# Swapping residues in an antibody Fv against a Bacillaceae HSP20 family protein

Target, an HSP20 family protein from Bacillaceae: MYYDSDHQFGSQRTSTVKHRNHQQKAVRTPRIDFVETENQYYIRLSIPGVKKENLEININQEGNLEIKGKVITILPENTKNIIFQEIYQGPFHRLIKIPNSIDKQSVQFSYNSGILEVSINKG

Starting Fv: VH: QVQLVQSGAEVKKPGASVKVSCKGSGYTFTYYYMHWVRQAPGQRLEWIGEIEPADGETKYNQKFKGRVTLTVDISASTAYMELSSLRSEDTAVYYCARAIEDFSGGLVSEIWGQGTLVTVSS VL: DVVMTQSPLSLPVTPGEPASISCRSSQSLVTLNGNNLLNWYLQKPGQSPQLLIYGASNRDSGVPDRFSGSGSGTDFTLKISRVEAEDVGVYYCMQLFQTPLTFGQGTKVEIK

Predicted starting complex, target first:
């Protein structure tokens, strides 16, 4: 399936350092889906490019679900020039208040295809 | 210990400006939102706006847009609310409140500063 | 703006008896996912507001279980199953569905 390339191909943009680059967020807040089933809270986060060793999931001292880590981009060893680099790399953090009626010891997670899935049993 | 400590009481004349500070401690300042709320004597609480410290993004109550500016100094873990063109009806206690997203998508103000009395009188 | 209306505005109570506070919104506070964006706060005399209930029915950490929230859509209720002396103050509901975020008038609970 071919995407419409009119927007990209032949485009003549003044490609200077833009003021948009002055407002980079220091820490990314990943997009989240929060789903409730009969027995569980089920959370999905979009965090493409993270490795498991760079991912932390816990219930913090205040009882909130904390998901943090970092995305590290490894470029080809023979990279000559970086023309554009728009895919996020660096630290991320998401913090969600959760109900007190959960089993905090039941937190489980898996990571697949750029999506982190976290499940927590209801108490 | 999570705390929000606000600057002291202020007395202003109509037409002046005031800048109230709110210093957060005991937590990572950029992980939470900050709301500003005021309460005039004998009146209900009134939301002024919010700021996300991580990127400086703001939302304002339209009633105050044009007169209120919310800012942060991340290195000082401090939020500021500046209100200009003061009127006597701006006499109120001004609160900062740390906010967190809940599972329903709301922002919950769970930790509040002690309040700053701003008195506007001629 | 979403208008929040509380009743009663004054509620004298005897310790040990139940109390009930109503909050009505001028429009539904229900999200597409079925969540009610309504919080309850208590402001004790001389103090800042403190969170009691979020999402209509979820008690904040450390809030006694004698406090419960219920309701959906436009009609919400805060109940105190047995009022204690430390429960005196002004109770506010707050909607978070639409900016500007708005509070009810407050319900003053006091010992009679």
């Amino acid at each position: 399936m071919y995407y419409d390339s009119d927007h990209q191909f032949g485009s003549q943009r003044t490609s200077t350092v833009k003021h948009r680059n002055h407002q980079q967020k220091a820490v990314r807040t990943p997009r989240i889906d929060f789903v409730e089933t009969e027995n569980q809270y089920y959370i999905r986060l979009s965090i493409p490019g993270v490795k498991k060793e760079n991912l932390e999931i816990n219930i913090n001292q205040e009882g909130n679900l904390e998901i943090k880590g970092k995305v590290i981009t490894i470029l080809p060893e023979n990279t000559k020039n970086i023309i554009f680099q728009e895919i996020y790399q660096g630290p991320f953090h998401r913090l969600i208040k959760i109900p007190n009626s959960i089993d905090k010891q039941s937190v489980q997670f898996s990571y697949n295809s750029g999506i982190l899935e976290v499940s927590i049993n209801k108490g | 210990q999570v705390q929000l400590v606000q600057s002291g009481a202020e007395v202003k004349k109509p037409g002046a400006s005031v800048k109230v500070s709110c210093k957060g401690s005991g937590y990572t300042f950029t992980y939470y939102y900050m709301h500003w709320v005021r309460q005039a004597p004998g009146q209900r609480l009134e939301w002024i706006g919010e700021i996300e410290p991580a990127d400086g993004e703001t939302k304002y109550n339209q009633k105050f847009k044009g007169r209120v500016t919310l800012t942060v100094d991340i290195s000082a873990s401090t939020a500021y609310m500046e209100l200009s063109s003061l009127r006597s009806e701006d006499t109120a206690v001004y609160y900062c409140a740390r906010a967190i997203e809940d599972f329903s998508g709301g922002l919950v103000s769970e930790i509040w500063g002690q309040g700053t009395l701003v008195t506007v009188s001629s | 703006d979403v208008v929040m209306t509380q009743s009663p505005l004054s509620l004298p109570v005897t310790p040990g008896e139940p109390a009930s506070i109503s909050c009505r919104s001028s429009q539904s506070l229900v999200t597409l996912n079925g969540n009610n964006l309504l919080n309850w706060y208590l402001q004790k005399p001389g103090q800042s507001p403190q969170l009691l209930i979020y999402g209509a029915s979820n008690r904040d950490s450390g809030v006694p279980d004698r406090f419960s929230g219920s309701g959906s859509g436009t009609d919400f209720t805060l109940k105190i199953s047995r009022v204690e002396a430390e429960d005196v103050g002004v109770y506010y509901c707050m909607q978070l569905f639409q900016t500007p975020l708005t509070f009810g008038q407050g319900t003053k609970v006091e010992i009679k």

The site centred on the target's His93 to Lys97 strand and the following loop through Asn100, together with Phe34, Glu62, Asn64 and Lys25. CDR-H3 made backbone hydrogen bonds to Lys97, while CDR-L2 reached Lys97 and Asn100, and CDR-H2 met Lys25.

H: and L: mark the binder's heavy and light chains, unprefixed residues are the target's, and numbering is sequential along each chain. All structures and binding effects here were computed, and nothing was measured. Each variant was built on, and compared with, the best design so far, called the incumbent.

## 1. L:Asn58Tyr

L:Asn58Tyr gave a large predicted gain and became the incumbent. In CDR-L2, asparagine had only grazed Pro99, whereas tyrosine packed against it. Aromatic rings sit well on proline, which plausibly outweighed the loss of H:Ala54's contact with Lys25.

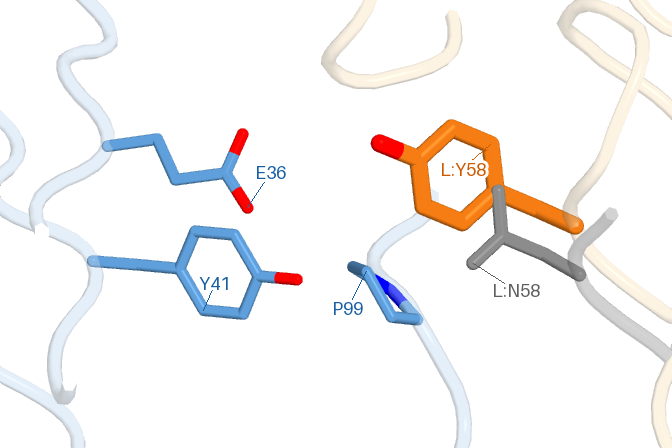
L:Asn58Tyr near Glu36, Tyr41 and Pro99, with the old side chain gray, the new one orange and target residues blue. Each close-up shows one of several predicted models, with close polar atoms joined by dashes; only those that persist from model to model count as bonds in the text.

## 2. L:Leu101Pro

L:Leu101Pro left computed binding about level and was not kept. Neither residue at this CDR-L3 position touched the target consistently. The pose shifted and H:Glu50 found a salt bridge with Arg13, with no evident net benefit.

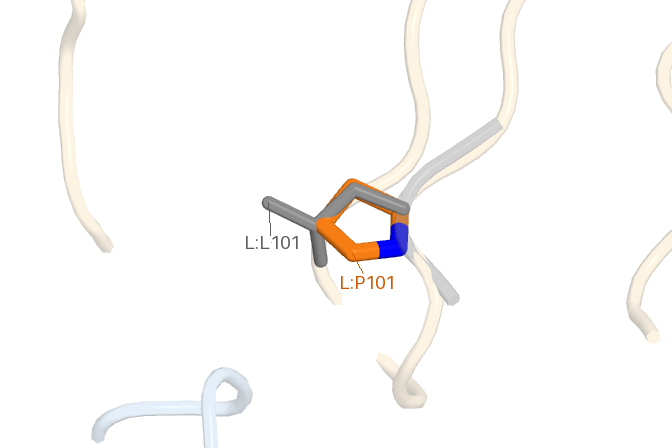
L:Leu101Pro, with the old binder laid onto the new pose and no target residue near enough to draw.

## 3. H:Phe103Tyr

H:Phe103Tyr was predicted to diminish binding and was dropped. In CDR-H3, both residues lay against Phe34, Ile98 and Pro99 and made a backbone hydrogen bond with Lys97, so the contacts don't explain the loss. Perhaps the added hydroxyl was unwelcome on this nonpolar patch.

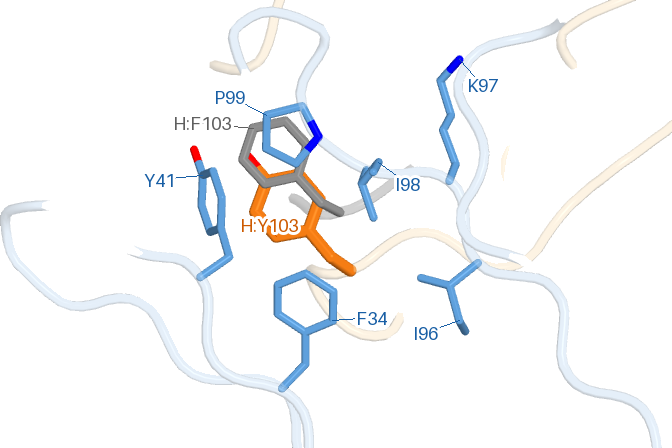
H:Phe103Tyr beside Phe34, Tyr41, Ile98 and Pro99.

## 4. H:Ile100Thr and H:Glu110Lys

With H:Ile100Thr and H:Glu110Lys, computed binding went down sharply, and the incumbent stayed. Within CDR-H3, the isoleucine had rested on Asn64, Leu95 and Lys97, and the glutamate had paired with Lys97 despite sitting near the like-charged Glu62. The variant could not be placed reliably. Reduced nonpolar packing or a positive charge facing Lys97 could have been responsible.

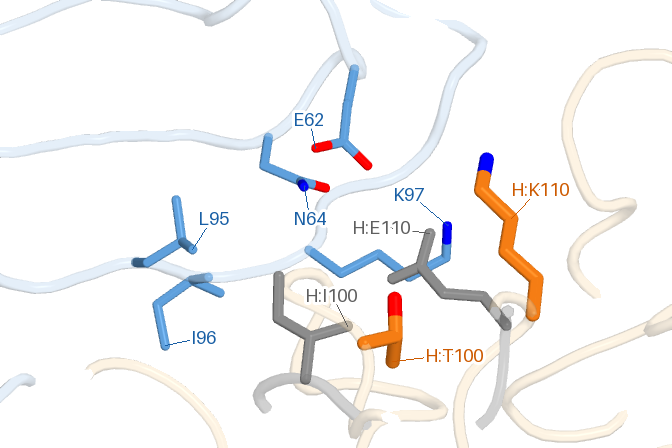
H:Ile100Thr and H:Glu110Lys laid onto the earlier pose, near Glu62, Asn64, Leu95 and Lys97.

## 5. H:Ala99Gln and L:Tyr58Asn

H:Ala99Gln plus the reversion L:Tyr58Asn produced a large predicted loss and was discarded. The CDR-H3 alanine had made no stable target contact, while the tyrosine had covered Pro99. No trustworthy pose emerged. Undoing the earlier gain probably hurt, though the bulkier glutamine may also have disturbed its loop.

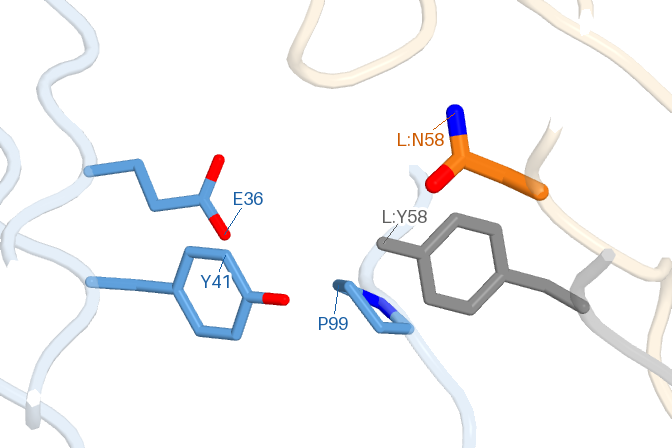
L:Tyr58Asn near Glu36, Tyr41 and Pro99.

## 6. H:Val108Thr

H:Val108Thr alone was predicted to diminish binding greatly and was rejected. This CDR-H3 valine had leaned on Lys97, and with threonine the pose became uncertain. The two side chains are nearly the same shape, which suggests that nonpolar character mattered, either against the lysine's hydrocarbon stem or in supporting the loop.

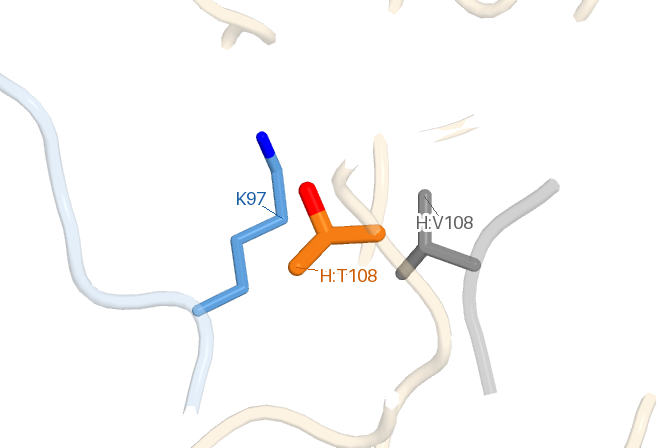
H:Val108Thr laid onto the earlier pose beside Lys97.

## 7. H:Ser104Thr and L:Arg59Leu

Computed binding went up with H:Ser104Thr and L:Arg59Leu, and both were carried forward. Neither serine nor threonine in CDR-H3 held a steady target contact. In CDR-L2, the incumbent's arginine had only brushed Asn100, whereas leucine made a backbone hydrogen bond to it. Arginine had made that bond in the starting design, however, and neither swap can be credited alone.

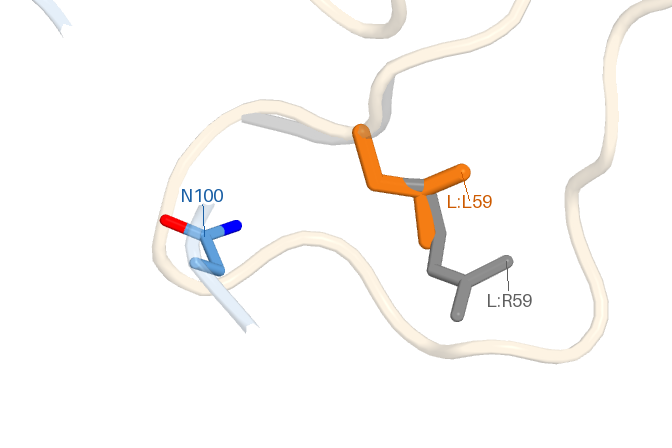
L:Arg59Leu beside Asn100, with the old binder laid onto the new pose.

## 8. H:Gly105Ile

H:Gly105Ile brought a large predicted loss and was set aside. The glycine had no lasting target contact and the variant had no dependable pose, so contacts offer no explanation. CDR-H3 may have needed glycine's small size or backbone freedom, both of which a branched side chain removes.

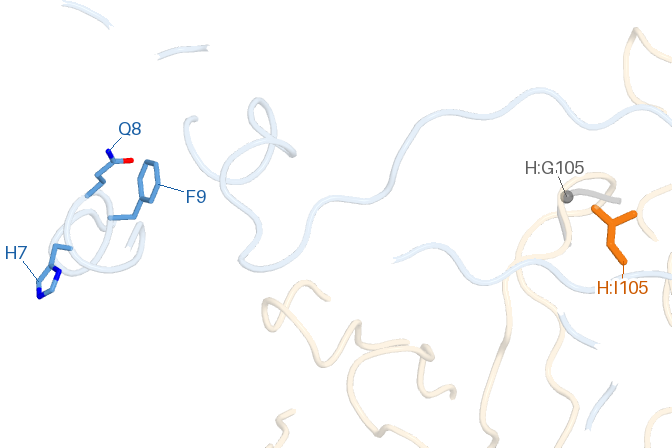
H:Gly105Ile near His7, Gln8 and Phe9.

## 9. H:Phe103Leu

H:Phe103Leu lowered computed binding, so phenylalanine stayed. Leucine retained Phe34, Pro99 and the Lys97 backbone bond but traded Ile98 for Tyr41. As the pose moved, H:Glu101 met Ile96 and L:Tyr58 hydrogen bonded to Glu36, while H:Asp102 left Lys97 and L:Leu59 lost its Asn100 bond. Being hydrophobic was apparently not enough, and the patch seemed to prefer a flat, nonpolar ring.

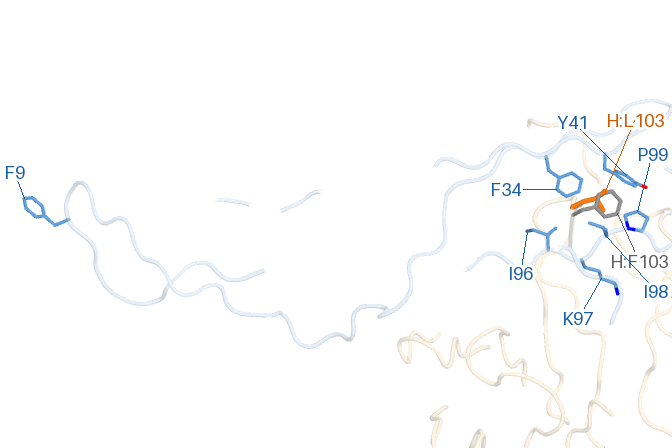
H:Phe103Leu among Phe34, Tyr41, Ile98 and Pro99.

## 10. H:Gly105Ser and L:Ser61Tyr

Pairing H:Gly105Ser with L:Ser61Tyr gave a predicted loss, and neither was kept. H:Ser105, like the glycine, made no consistent contact. In CDR-L2, a serine that had skimmed Asn100 became a tyrosine that lay on Glu62 and Gly63 and hydrogen bonded to Lys104.

The shifted pose brought H:Ile100 onto Ile96, took H:Asp55 off Lys25 and separated H:Glu110 from Glu62. Losing the glycine may have cost more than the new contacts returned, though the tyrosine was never tested alone.

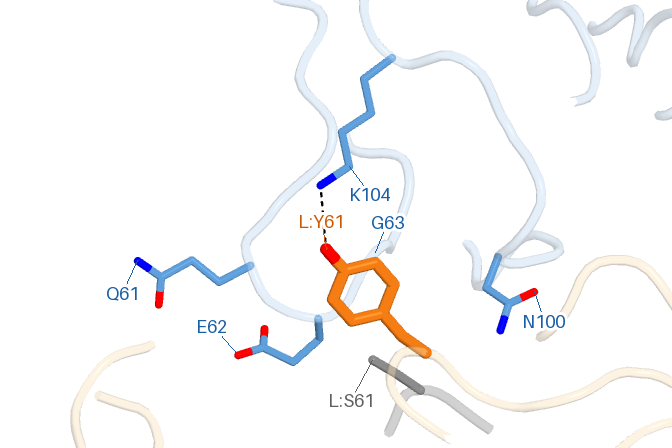
L:Ser61Tyr near Glu62, Gly63, Asn100 and Lys104.

## 11. H:Glu52Lys and L:Leu32Ser

H:Glu52Lys and L:Leu32Ser together were predicted to boost binding, and both joined the incumbent. The CDR-H2 glutamate had formed a salt bridge with Lys25, and the CDR-L1 leucine had lightly touched Tyr3. Neither replacement engaged the target steadily, and H:Asp55 also left Lys25. These lost contacts don't explain a gain, but they suggest that Lys25 was dispensable.

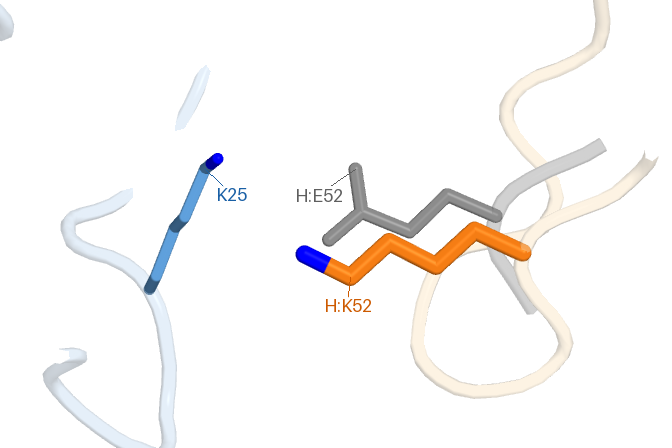
H:Glu52Lys beside Lys25.

## 12. H:Ile100Tyr and H:Phe103Glu

For H:Ile100Tyr with H:Phe103Glu, the predicted loss was large and the incumbent held. The original residues had covered Asn64, Leu95 and Lys97, and Phe34, Ile98 and Pro99, respectively. The variant found no convincing pose. A carboxylate is a poor match for a nonpolar patch, and tyrosine may have crowded the strand.

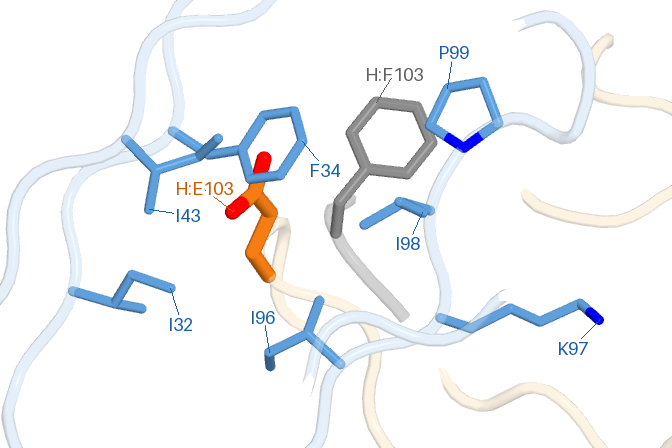
H:Phe103Glu laid onto the earlier pose, near Phe34, Ile96, Ile98 and Pro99.

## 13. L:Leu59Arg and L:Phe97Leu

L:Leu59Arg and L:Phe97Leu left predicted binding essentially unchanged and were not adopted. Arginine kept the backbone hydrogen bond to Asn100, and the CDR-L3 position had no regular target contact with either residue. That hints that leucine itself was not essential to the gain in variant 7.

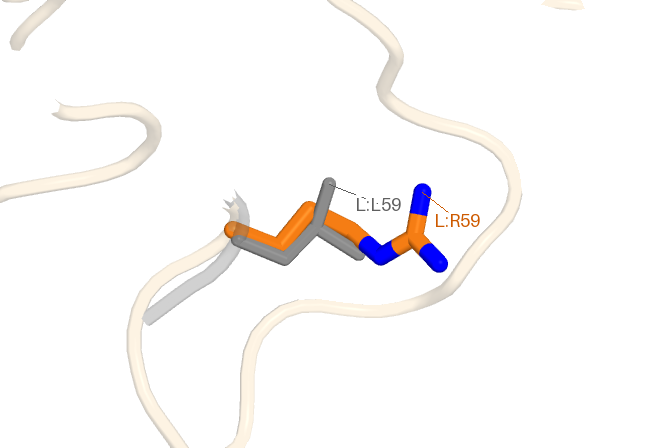
L:Leu59Arg, with no target residue close enough to draw.

## 14. H:Glu101Val and H:Phe103Ile

After H:Glu101Val and H:Phe103Ile, computed binding fell steeply, and the pair was dropped. Both positions kept their backbone bonds to Lys97, but valine gave up the Arg94 salt bridge and isoleucine exchanged Ile98 for Tyr41.

In the altered pose, H:Tyr31 reached Leu95, H:Lys59 paired with Asp6 and L:Tyr58 hydrogen bonded to Tyr41, while L:Asp60 lost its Asn100 bond. Backbone pairing and these additions apparently could not replace the original side chains.

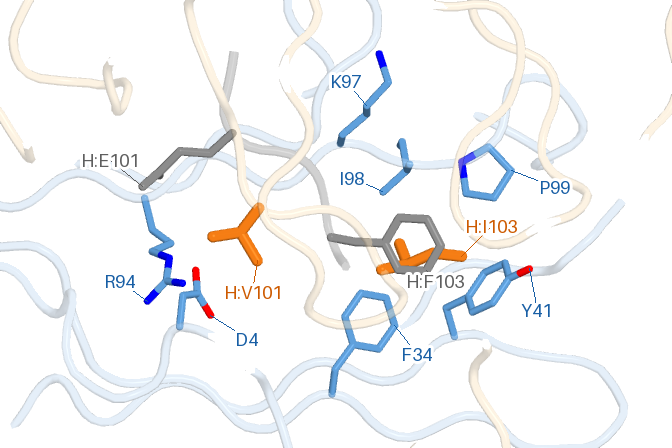
H:Phe103Ile and H:Glu101Val near Phe34, Tyr41, Arg94, Lys97 and Pro99.

## 15. H:Ile100Ser and L:Asp60Ala

H:Ile100Ser with L:Asp60Ala was predicted to diminish binding severely and was not retained. Serine only skimmed Asn64 and Leu95, where isoleucine had packed against both and Lys97. Alanine in CDR-L2 kept the backbone bond to Asn100 but lost the Lys97 salt bridge. The pose moved, L:Ser61 hydrogen bonded to Lys97, and H:Glu110 drew away from Glu62. Both swaps took contacts from Lys97, a plausible shared cause.

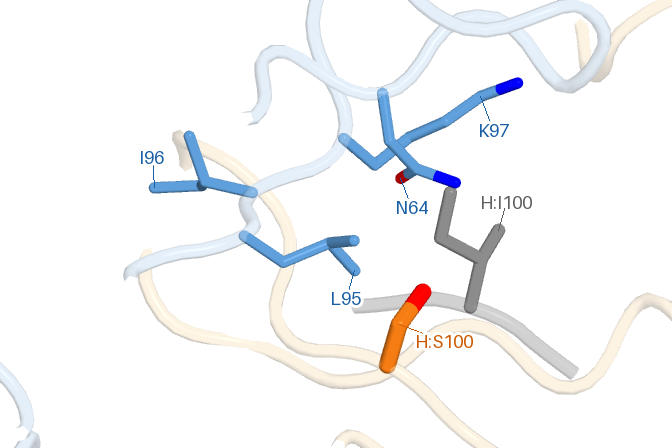
H:Ile100Ser beside Asn64, Leu95, Ile96 and Lys97.

## 16. H:Ile100Glu and H:Glu101Phe

H:Ile100Glu and H:Glu101Phe led to a large predicted loss and were discarded. The swaps put a charge where isoleucine had lain on Leu95 and removed Arg94's acidic partner. The new pose was too uncertain to read, but reversing the nonpolar and acidic order probably mismatched the strand.

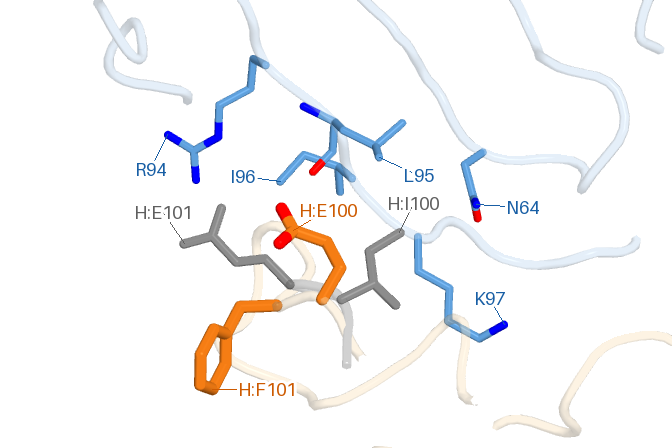
H:Glu101Phe and H:Ile100Glu laid onto the earlier pose, near Asn64, Arg94, Leu95 and Lys97.

## 17. H:Arg98Thr

H:Arg98Thr sent computed binding far down, so arginine stayed. At the base of CDR-H3 it had formed a salt bridge with Glu62, whereas threonine made no persistent contact. The pose shifted: H:Tyr32 lost its hydrogen bond to Glu62, H:Asp102 left Lys97, and H:Ile100 traded Lys97 for Ile96. The arginine may therefore have helped position the whole loop.

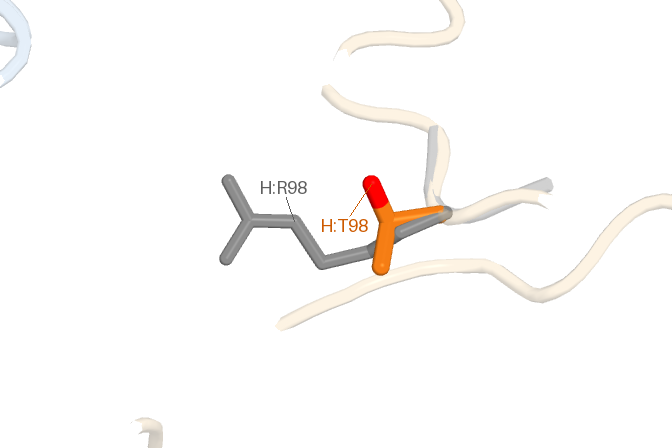
H:Arg98Thr, with the old binder laid onto the new pose and no target residue within drawing range.

## The final design and what the target wants

The best design was variant 11, carrying H:Glu52Lys, H:Ser104Thr, L:Leu32Ser, L:Asn58Tyr and L:Arg59Leu. It showed a large predicted gain over the start, with moderate confidence in the modelled interface.

Final Fv: VH: QVQLVQSGAEVKKPGASVKVSCKGSGYTFTYYYMHWVRQAPGQRLEWIGEIKPADGETKYNQKFKGRVTLTVDISASTAYMELSSLRSEDTAVYYCARAIEDFTGGLVSEIWGQGTLVTVSS VL: DVVMTQSPLSLPVTPGEPASISCRSSQSLVTSNGNNLLNWYLQKPGQSPQLLIYGASYLDSGVPDRFSGSGSGTDFTLKISRVEAEDVGVYYCMQLFQTPLTFGQGTKVEIK

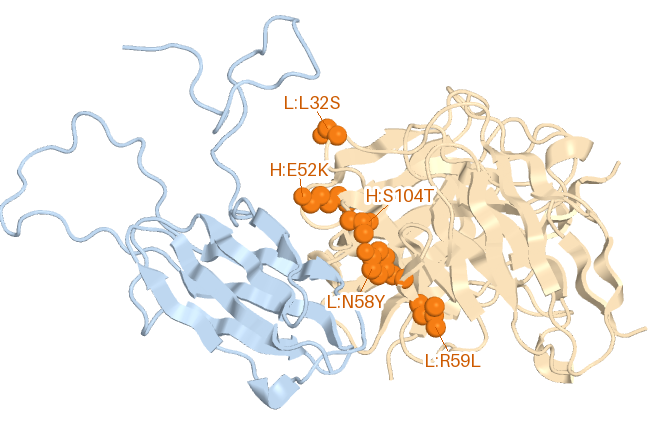
The final complex, with the target pale blue, the binder pale orange and side chains that differ from the start as orange spheres.

The predictions favored a CDR-H3 paired with the backbone of Lys97, with side chains matched to the surrounding surface: positive H:Arg98 for Glu62, aliphatic H:Ile100 for Leu95, acidic H:Glu101 for Arg94, and the plain aromatic ring of H:Phe103 for Phe34, Ile98 and Pro99. They also favored aromatic L:Tyr58 near Pro99, nonpolar H:Val108, and the acids H:Glu110 and L:Asp60 around Lys97. The evidence for H:Ile100 and the acidic residues came only from paired swaps.

On these predictions, the things to avoid were polar or bulky replacements for the loop's hydrophobic residues, an aliphatic stand-in for H:Phe103, removal of the central salt bridges, and a side chain in place of H:Gly105. The Lys25 contacts appeared expendable, and new contacts at the rim did not make up for disturbing CDR-H3.